Student: The target is the Escherichia coli fructose-1-phosphate phosphatase YqaB: MYERYAGLIFDMDGTILDTEPTHRKAWREVLGHYGLQYDIQAMIALNGSPTWRIAQAIIELNQADLDPHALAREKTEAVRSMLLDSVEPLPLVDVVKSWHGRRPMAVGTGSESAIAEALLAHLGLRHYFDAVVAADHVKHHKPAPDTFLLCAQRMGVQPTQCVVFEDADFGIQAARAAGMDAVDVRLL

The starting design is an 85-residue minibinder: GVAETQLYYRNLVKTLIQEHKNKQADLRRELAEVSADGSLSDADRAKKRAEIIQEIGDSPETHALDLKFVAKASGMTLAQAEAAQ

In silico complex, binder last:
């Protein structure tokens, strides 16, 4: 299926790991402390954004007087308490397994490196990947190409020979900006 | 196996500690550069400085949370994770 590519790059959240239910639960819990409402439509529209920007959007929608960075830290702490017990691999992991040892592979995620590395290792998936590139490894986040360009660099593969598996518009835009083909896993 | 997974976690902790040190150094360098950048308006300089100062102040708490997460995932105590330099 993907034999023409020299390297395969996978987004983490929503692509190989089902983390979104955990993130929603964490937001509901944290927002509940302040009597704020969770707006699922607005949250989906911000998928791939840094947590503090999502917090800022929530604060603005609720007209709340809160510090978006403090709210983001509370959410991050809540999700970290939940991730190890709740996250499941997604079916696309079968593609990762089928290509192991045949092509270099990387994870390119908007999540922080501590979360990505430890979660992949906890689920027995880390060893499939030659590199894990996270939000704290790059200056410009998706839809900028930086995450996926660094993946290609770490795999030793030209960007034009890479394919990116993604479930979010910002990630697909990032792959195209990197000069890579993108597979929208929502269409599989 | 289990031994290989524990080695990954110990190396991850060492990486996180080094990355934290590097990030602090990079932020302080960026702060100095923004402070001296004559091409920025006074308002833009003040805004960029405030953002960098906030990140310098927040970074130790974020680092501590990262170590707690890795310790939890690996089965290490927080003291063991903090001692892995």
């Amino acid at each position: 299926m993907y034999e023409r590519y020299a390297g395969l790059i996978f987004d983490m959240d929503g692509t190989i790991l089902d983390t979104e239910p955990t993130h929603r639960k964490a937001w509901r819990e944290v927002l509940g402390h302040y009597g704020l409402q969770y707006d699922i439509q607005a949250m989906i529209a911000l998928n791939g954004s840094p947590t503090w920007r999502i917090a800022q959007a929530i604060i603005e929608l609720n007209q709340a007087d809160l510090d978006p960075h403090a709210l983001a830290r509370e959410k991050t702490e809540a999700v970290r308490s939940m991730l190890l017990d709740s996250v499941e691999p997604l079916p696309l992991v079968d593609v990762v397994k089928s290509w192991h040892g045949r092509r270099p592979m990387a994870v390119g995620t908007g999540s922080e490196s501590a979360i990505a590395e430890a979660l992949l290792a906890h689920l027995g998936l880390r060893h499939y990947f030659d590199a894990v590139v996270a939000a704290d490894h790059v200056k410009h986040h998706k839809p900028a190409p930086d995450t996926f360009l660094l993946c290609a660099q770490r795999m030793g593969v030209q960007p034009t020979q890479c394919v990116v598996f993604e479930d979010a518009d910002f990630g697909i835009q990032a792959a195209r900006a990197a000069g890579m083909d993108a597979v929208d896993v929502r269409l599989l | 196996g289990v031994a290989e997974t524990q080695l990954y976690y110990r190396n991850l902790v060492k990486t996180l500690i080094q990355e934290h040190k590097n990030k602090q150094a990079d932020l302080r360098r960026e702060l100095a550069e923004v402070s001296a950048d004559g091409s920025l308006s006074d308002a833009d300089r003040a805004k960029k400085r405030a953002e960098i100062i906030q990140e310098i102040g927040d970074s130790p708490e974020t680092h501590a949370l990262d170590l707690k997460f890795v310790a939890k995932a690996s089965g290490m105590t927080l003291a063991q994770a903090e001692a892995a330099q």

Where do they meet?

Tutor: Two binder helices cover a mostly helical site. The target offers a nonpolar patch of Leu84, Ala114, Ile115 and Ala118, bordered by Arg80, Asp85, Glu112, Glu117 and His122. Binder Phe69 sits in the middle. All structures and binding changes here are computed predictions, not measurements.

Student: What happens to the binder with isoleucine in place of Tyr9, lysine in place of Leu65 and tyrosine in place of Asp66?

Tutor: Tyr9 touches target Ala118, Ala121 and His122, Leu65 meets target Glu77, and Asp66 pairs with target Arg80 beside Ala114. The predicted loss is large, and no reliable binding arrangement emerges, so the cause cannot be singled out. The starting design remains the incumbent, the best so far, on which each new design is built.

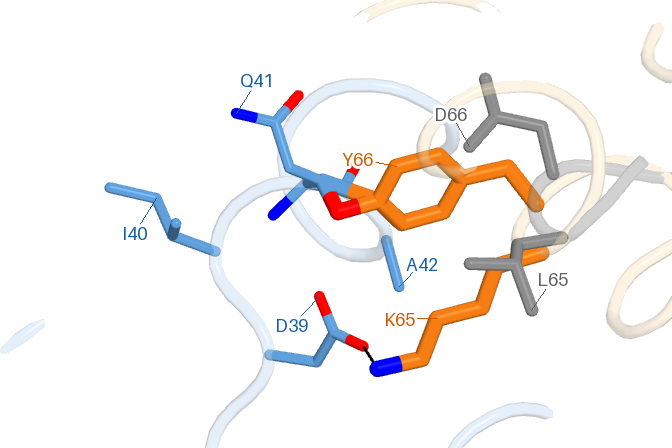
Tyrosine in place of Asp66 and lysine in place of Leu65, with the old binder overlaid on the new pose: old side chains gray, new ones orange, and target Asp39, Ile40, Gln41 and Ala42 blue. Dashes in these pictures mark polar contacts in a single prediction; the discussion ignores those that don't recur across predictions.

Student: What about lysine in place of Gln54, alanine in place of Pro60 and lysine in place of Met76?

Tutor: None of the old residues touches the target consistently. The design comes out ahead in the prediction and becomes the incumbent. Lys54 forms a salt bridge with target Asp67, though near Arg73, while Lys76 lies against target Leu84 and pairs with Asp85. Binder Thr77 gains a hydrogen bond to target His122. Ala60 makes no steady contact but may suit the helix better than proline. Any of the three could contribute.

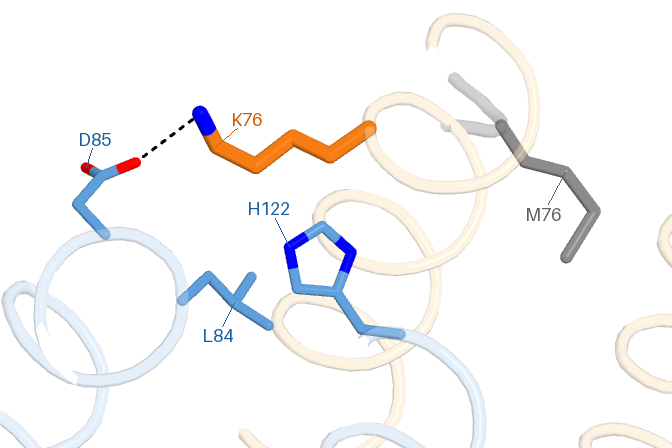
Lysine in place of Met76, with target Leu84, Asp85 and His122 and the old binder overlaid on the new pose.

Student: And asparagine in place of Asp66?

Tutor: The aspartate has its salt bridge to target Arg80 and touches Ala114. This mutation is predicted to stabilize the complex and is carried forward. Asn66 still touches target Ala114 and hydrogen-bonds to both Arg80 and Glu112. Between opposite charges, a neutral side chain probably fits better than an acid, which repels one of them.

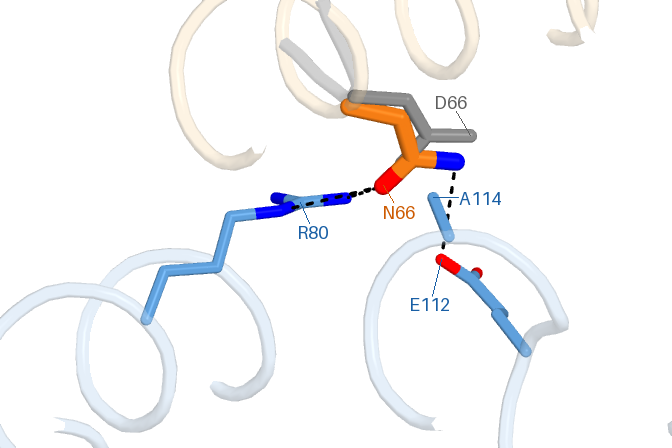
Asparagine in place of Asp66, with target Arg80, Glu112 and Ala114.

Student: How does tyrosine in place of Leu65 fare?

Tutor: Leu65 only grazes target Glu77 and Arg80. The modelled interaction gets weaker. The ring rests against both and target Arg73, but binder Asn66 loses its hydrogen bond to target Glu112, so the bulk may disturb its neighbour.

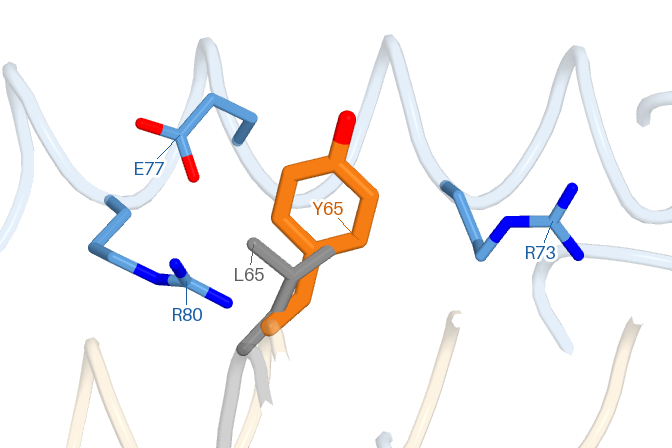
Tyrosine in place of Leu65, with target Arg73, Glu77 and Arg80.

Student: Suppose there is aspartate in place of Tyr8, tryptophan in place of Phe69 and asparagine in place of Lys76?

Tutor: Tyr8 hydrogen-bonds to target Glu117, Phe69 covers the nonpolar patch, and Lys76 pairs with target Asp85. The predicted effect is strongly negative, with no dependable pose. Several anchors change together, so none can take the blame alone.

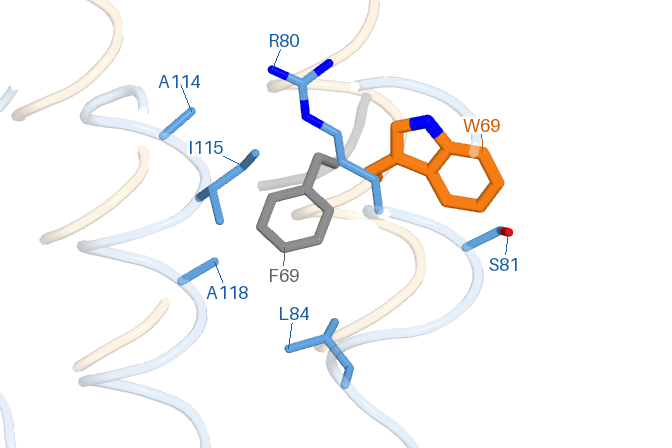
Tryptophan in place of Phe69, with target Arg80, Ser81, Leu84, Ala114, Ile115 and Ala118.

Student: What about glutamine in place of Lys54, aspartate in place of Asn66 and leucine in place of Lys76?

Tutor: The lysines pair with target Asp67 and Asp85, and Asn66 links target Arg80 and Glu112. This design comes out behind in the prediction. Both lysine salt bridges go, although Leu76 still touches target Leu84 and His122, and binder Lys72 picks up target Asp85. Asp66 pairs with target Arg80 again, and the returning acid probably explains part of the loss.

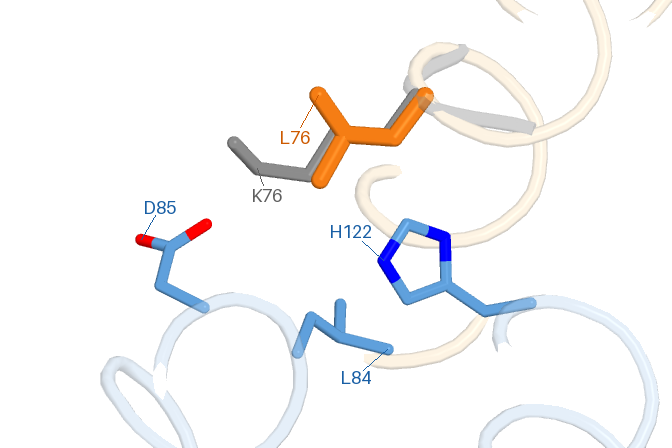
Leucine in place of Lys76, with target Leu84, Asp85 and His122.

Student: And methionine in place of Asn66?

Tutor: Asn66 hydrogen-bonds to target Arg80 and Glu112 and touches Ala114. There is a slight predicted gain, making this the incumbent. Met66 lies against all three and reaches target Ile115, while binder Gln80 gains a hydrogen bond to the backbone of target His122. Nonpolar packing seems to make up for the amide's lost bonds.

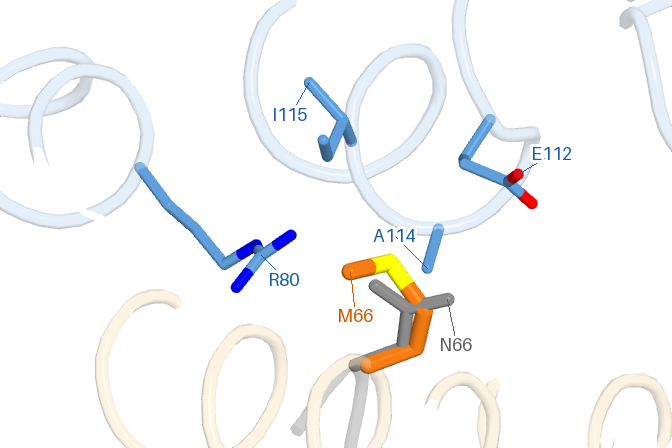
Methionine in place of Asn66, with target Arg80, Glu112, Ala114 and Ile115.

Student: What follows from asparagine in place of Leu12, glutamate in place of Phe69 and histidine in place of Gln80?

Tutor: Leu12 touches target Glu117, Phe69 covers the central patch, and Gln80 holds target His122. The mutations are predicted to destabilize the complex greatly, leaving the binder's placement uncertain. A charge facing the nonpolar patch is a plausible cause, though it is not isolated.

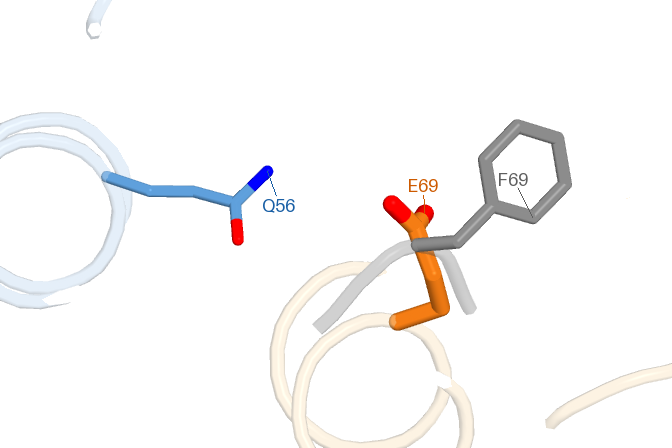
Glutamate in place of Phe69, with target Gln56 and the old binder overlaid on the new pose.

Student: What does proline in place of Lys14 do?

Tutor: Lys14 has no lasting contact with the target. The modelled interaction gets much weaker, and the binder sits differently. Pro14 makes no steady contact either, but lacking a backbone amide hydrogen, it probably distorts the first helix.

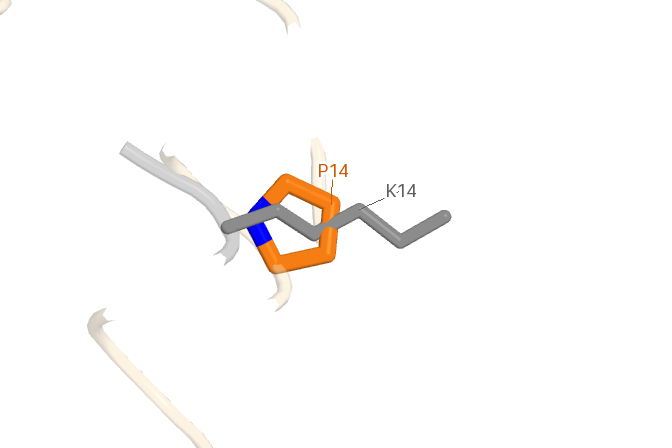
Proline in place of Lys14, with the old binder overlaid on the new pose and no target residue near enough to draw.

Student: How about phenylalanine in place of Tyr9, aspartate in place of Glu19 and asparagine in place of Met66?

Tutor: Tyr9 touches target Ala118, Glu19 hydrogen-bonds to target His137, and Met66 lies between target Arg80 and Glu112. The prediction is essentially unchanged, so the incumbent stays. Phe9 adds target Ala121, Asp19 loses the histidine bond while remaining near target Asp136, and Asn66 recovers its hydrogen bonds. Small effects may cancel.

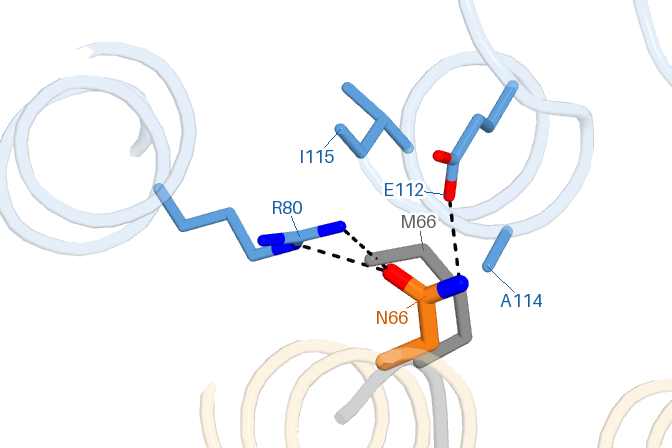
Asparagine in place of Met66, with target Arg80, Glu112, Ala114 and Ile115.

Student: And histidine in place of Leu12, lysine in place of Thr62 and aspartate in place of Leu65?

Tutor: Leu12 rests on target Glu117, while Thr62 and Leu65 brush target Glu112 and Arg80, respectively. A large predicted loss follows. Lys62 and Asp65 turn those light contacts into salt bridges, and His12 adds target Ala114, but binder Phe69 leaves target Leu84 and binder Glu19 loses its bond to target His137. New charge pairs apparently cannot offset the disturbance.

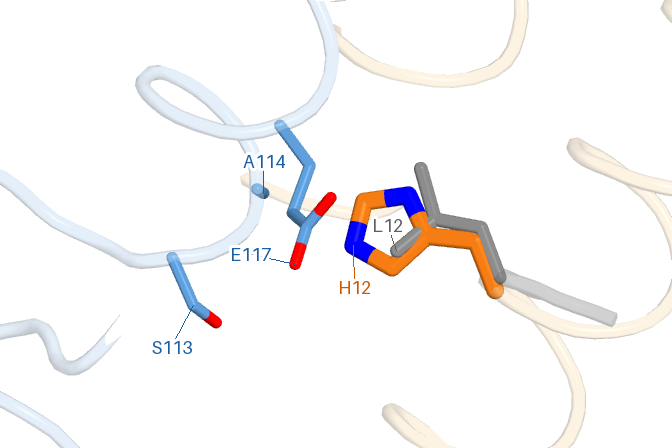
Histidine in place of Leu12, with target Ser113, Ala114 and Glu117.

Student: What about methionine in place of Leu65?

Tutor: Leu65 hardly reaches target Arg80. The predicted effect is negative. Methionine does no more there, while binder Phe69 loses target Leu84 and the hold on target His122 loosens. The helix may shift subtly, but the local contacts do not explain why.

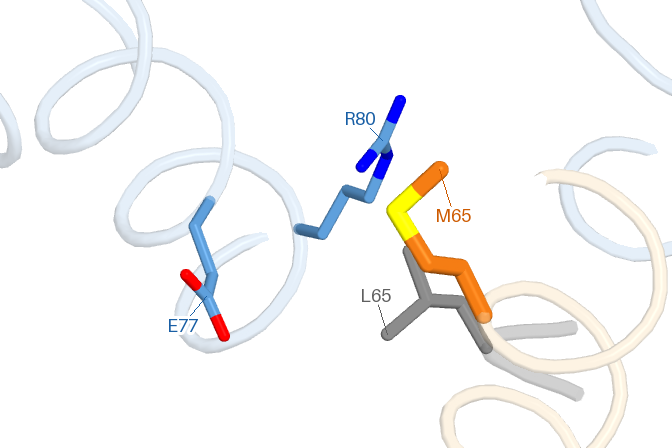
Methionine in place of Leu65, with target Glu77 and Arg80.

Student: Suppose there is serine in place of Leu65, aspartate in place of Met66 and methionine in place of Ser74?

Tutor: Leu65 skims target Arg80, Met66 contacts target Arg80, Glu112, Ala114 and Ile115, and Ser74 has no regular partner. The design is predicted to destabilize the complex. Ser65 hydrogen-bonds to target Glu77 and Arg80, Asp66 pairs with that arginine, and Met74 stays unengaged. Hydrogen bonds to target His122 and His137 disappear. The acid at binder position 66 is again one suspect.

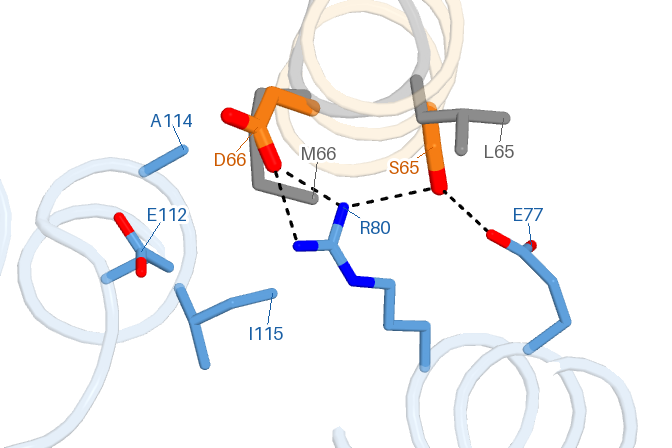
Aspartate in place of Met66 and serine in place of Leu65, with target Glu77, Arg80, Glu112, Ala114 and Ile115.

Student: How does glutamate in place of Gln80 fare?

Tutor: Gln80 leans on target His122 and hydrogen-bonds to its backbone. The mutation brings a predicted loss. Glu80 scarcely reaches the histidine, probably because a carboxylate cannot donate the hydrogen bond that an amide can.

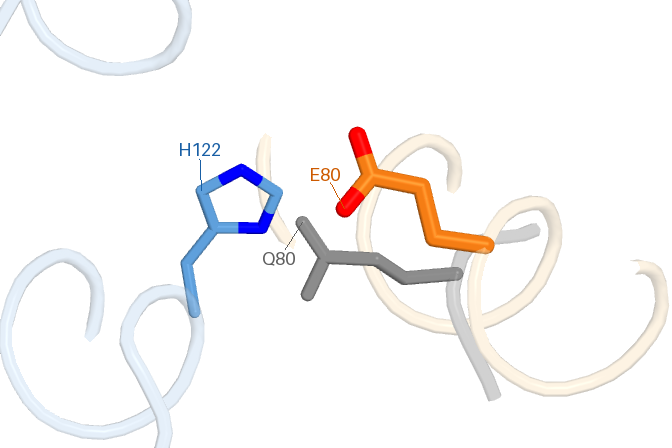
Glutamate in place of Gln80, with target His122.

Student: What about tryptophan in place of Leu65, threonine in place of Met66 and alanine in place of Lys72?

Tutor: Leu65 grazes target Arg80, Met66 stretches from there to target Ile115, and Lys72 touches target Leu84. This design comes out far behind in the prediction, with no trustworthy pose. Added bulk and lost packing could both matter.

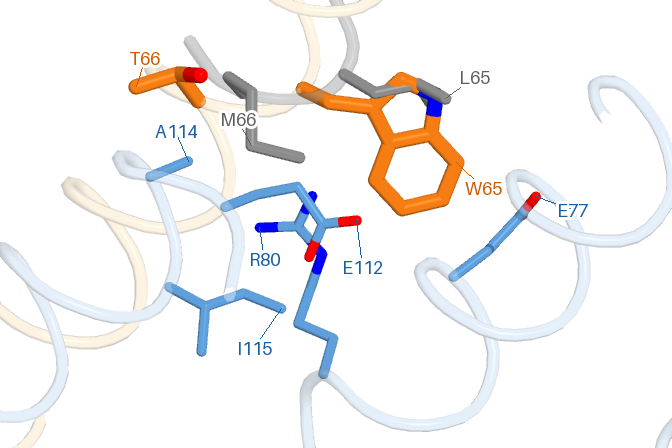
Threonine in place of Met66 and tryptophan in place of Leu65, with target Glu77, Arg80, Glu112, Ala114 and Ile115.

Student: And arginine in place of Leu65?

Tutor: Leucine has only that light contact with target Arg80. The modelled interaction gets far weaker. Arg65 pairs with target Glu112 but presses against the like-charged Arg80, which loses contact with binder Met66 and Phe69. Leucine's value may lie in leaving its neighbours undisturbed.

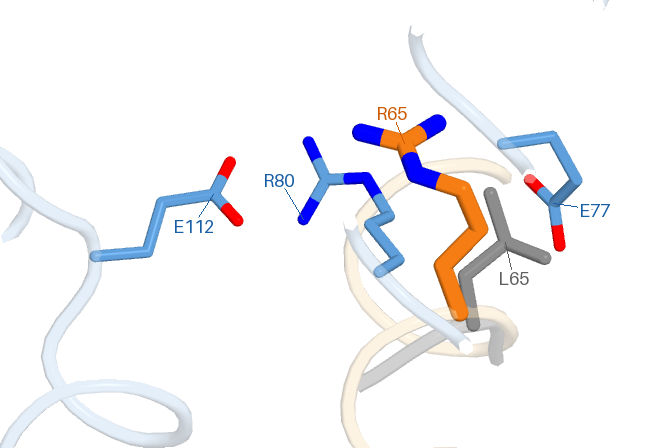
Arginine in place of Leu65, with target Glu77, Arg80 and Glu112.

Student: What does glutamine in place of Thr77 do?

Tutor: Thr77 sits against target His122 and hydrogen-bonds to it. The predicted loss is large. Gln77 instead touches target Ala121 and bonds to its backbone, and binder Gln80 loses its bond to target His122. The longer side chain seems a poor fit beside the histidine.

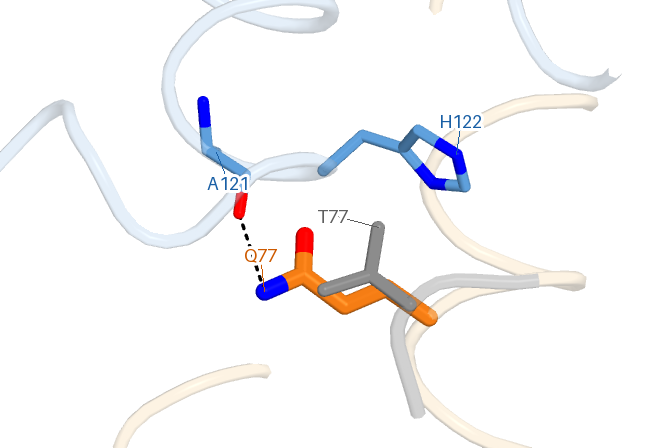
Glutamine in place of Thr77, with target Ala121 and His122.

Student: How about asparagine in place of Tyr8?

Tutor: Tyr8 hydrogen-bonds to the side chain and backbone of target Glu117 and lies against target Ala121 and Arg126. This mutation alone is predicted to destabilize the complex severely, and no convincing pose remains. Asparagine probably lacks the reach and ring surface to supply those contacts.

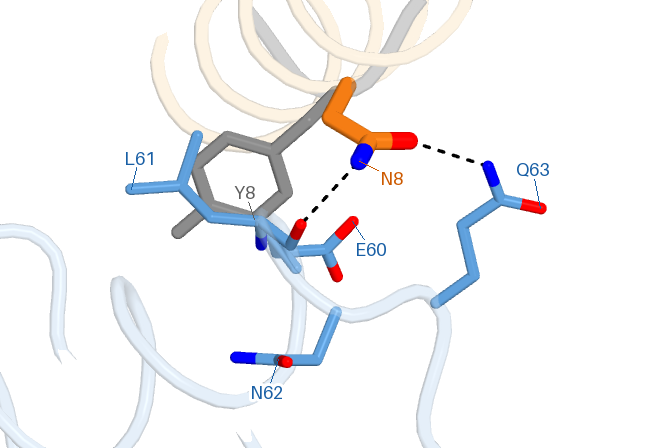
Asparagine in place of Tyr8, with target Glu60, Leu61, Asn62 and Gln63 and the old binder overlaid on the new pose.

Student: And methionine in place of Lys72?

Tutor: Lys72 rests on target Leu84. The predicted effect is about neutral, and the incumbent stays. Met72 touches target Ser81 instead, with small contact changes elsewhere, suggesting that the charge here is dispensable.

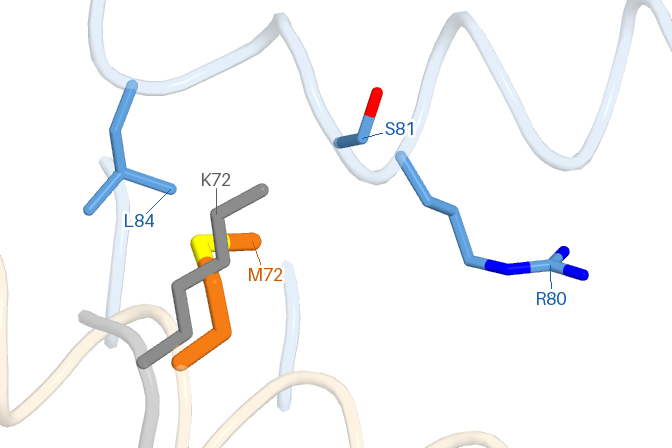
Methionine in place of Lys72, with target Arg80, Ser81 and Leu84.

Student: Which design is best overall?

Tutor: The one with lysine in place of Gln54, alanine in place of Pro60, methionine in place of Asp66 and lysine in place of Met76. It comes out far ahead of the start in the prediction, with a confidently modelled interface, although Lys54 and Ala60 make no steady contact there.

Its sequence is: GVAETQLYYRNLVKTLIQEHKNKQADLRRELAEVSADGSLSDADRAKKRAEIIKEIGDSAETHALMLKFVAKASGKTLAQAEAAQ

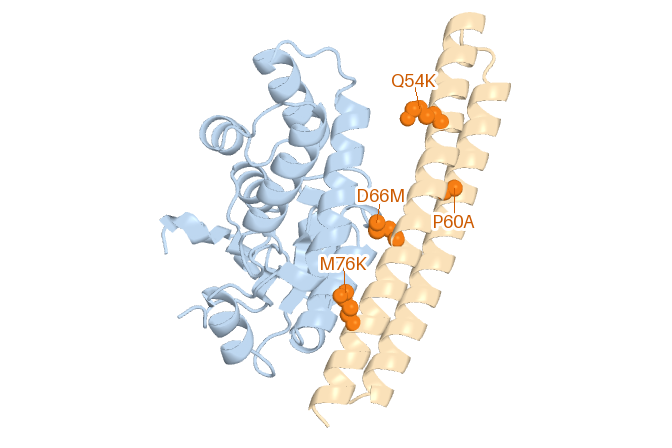
The whole final complex, with the target pale blue, the binder pale orange and side chains that differ from the start as orange spheres.

Student: What does this target want from a binder?

Tutor: The predictions favor a nonpolar centre with well-fitted polar contacts around it. Binder Phe69 covers the central patch, supported by Leu16, Val70 and Ala73, though it is never mutated alone. Binder position 66 does best with methionine, closely followed by asparagine, both neutral between target Arg80 and Glu112. At the rim, the favored binder residues are aromatic Tyr8 for target Glu117, compact Thr77 and the hydrogen-bond donor Gln80 for target His122, and probably Lys76 for target Leu84 and Asp85.

They also favor keeping binder Leu65 and avoiding proline within the first helix, acids at binder positions 66 and 80, and extra salt bridges that come at the expense of central packing.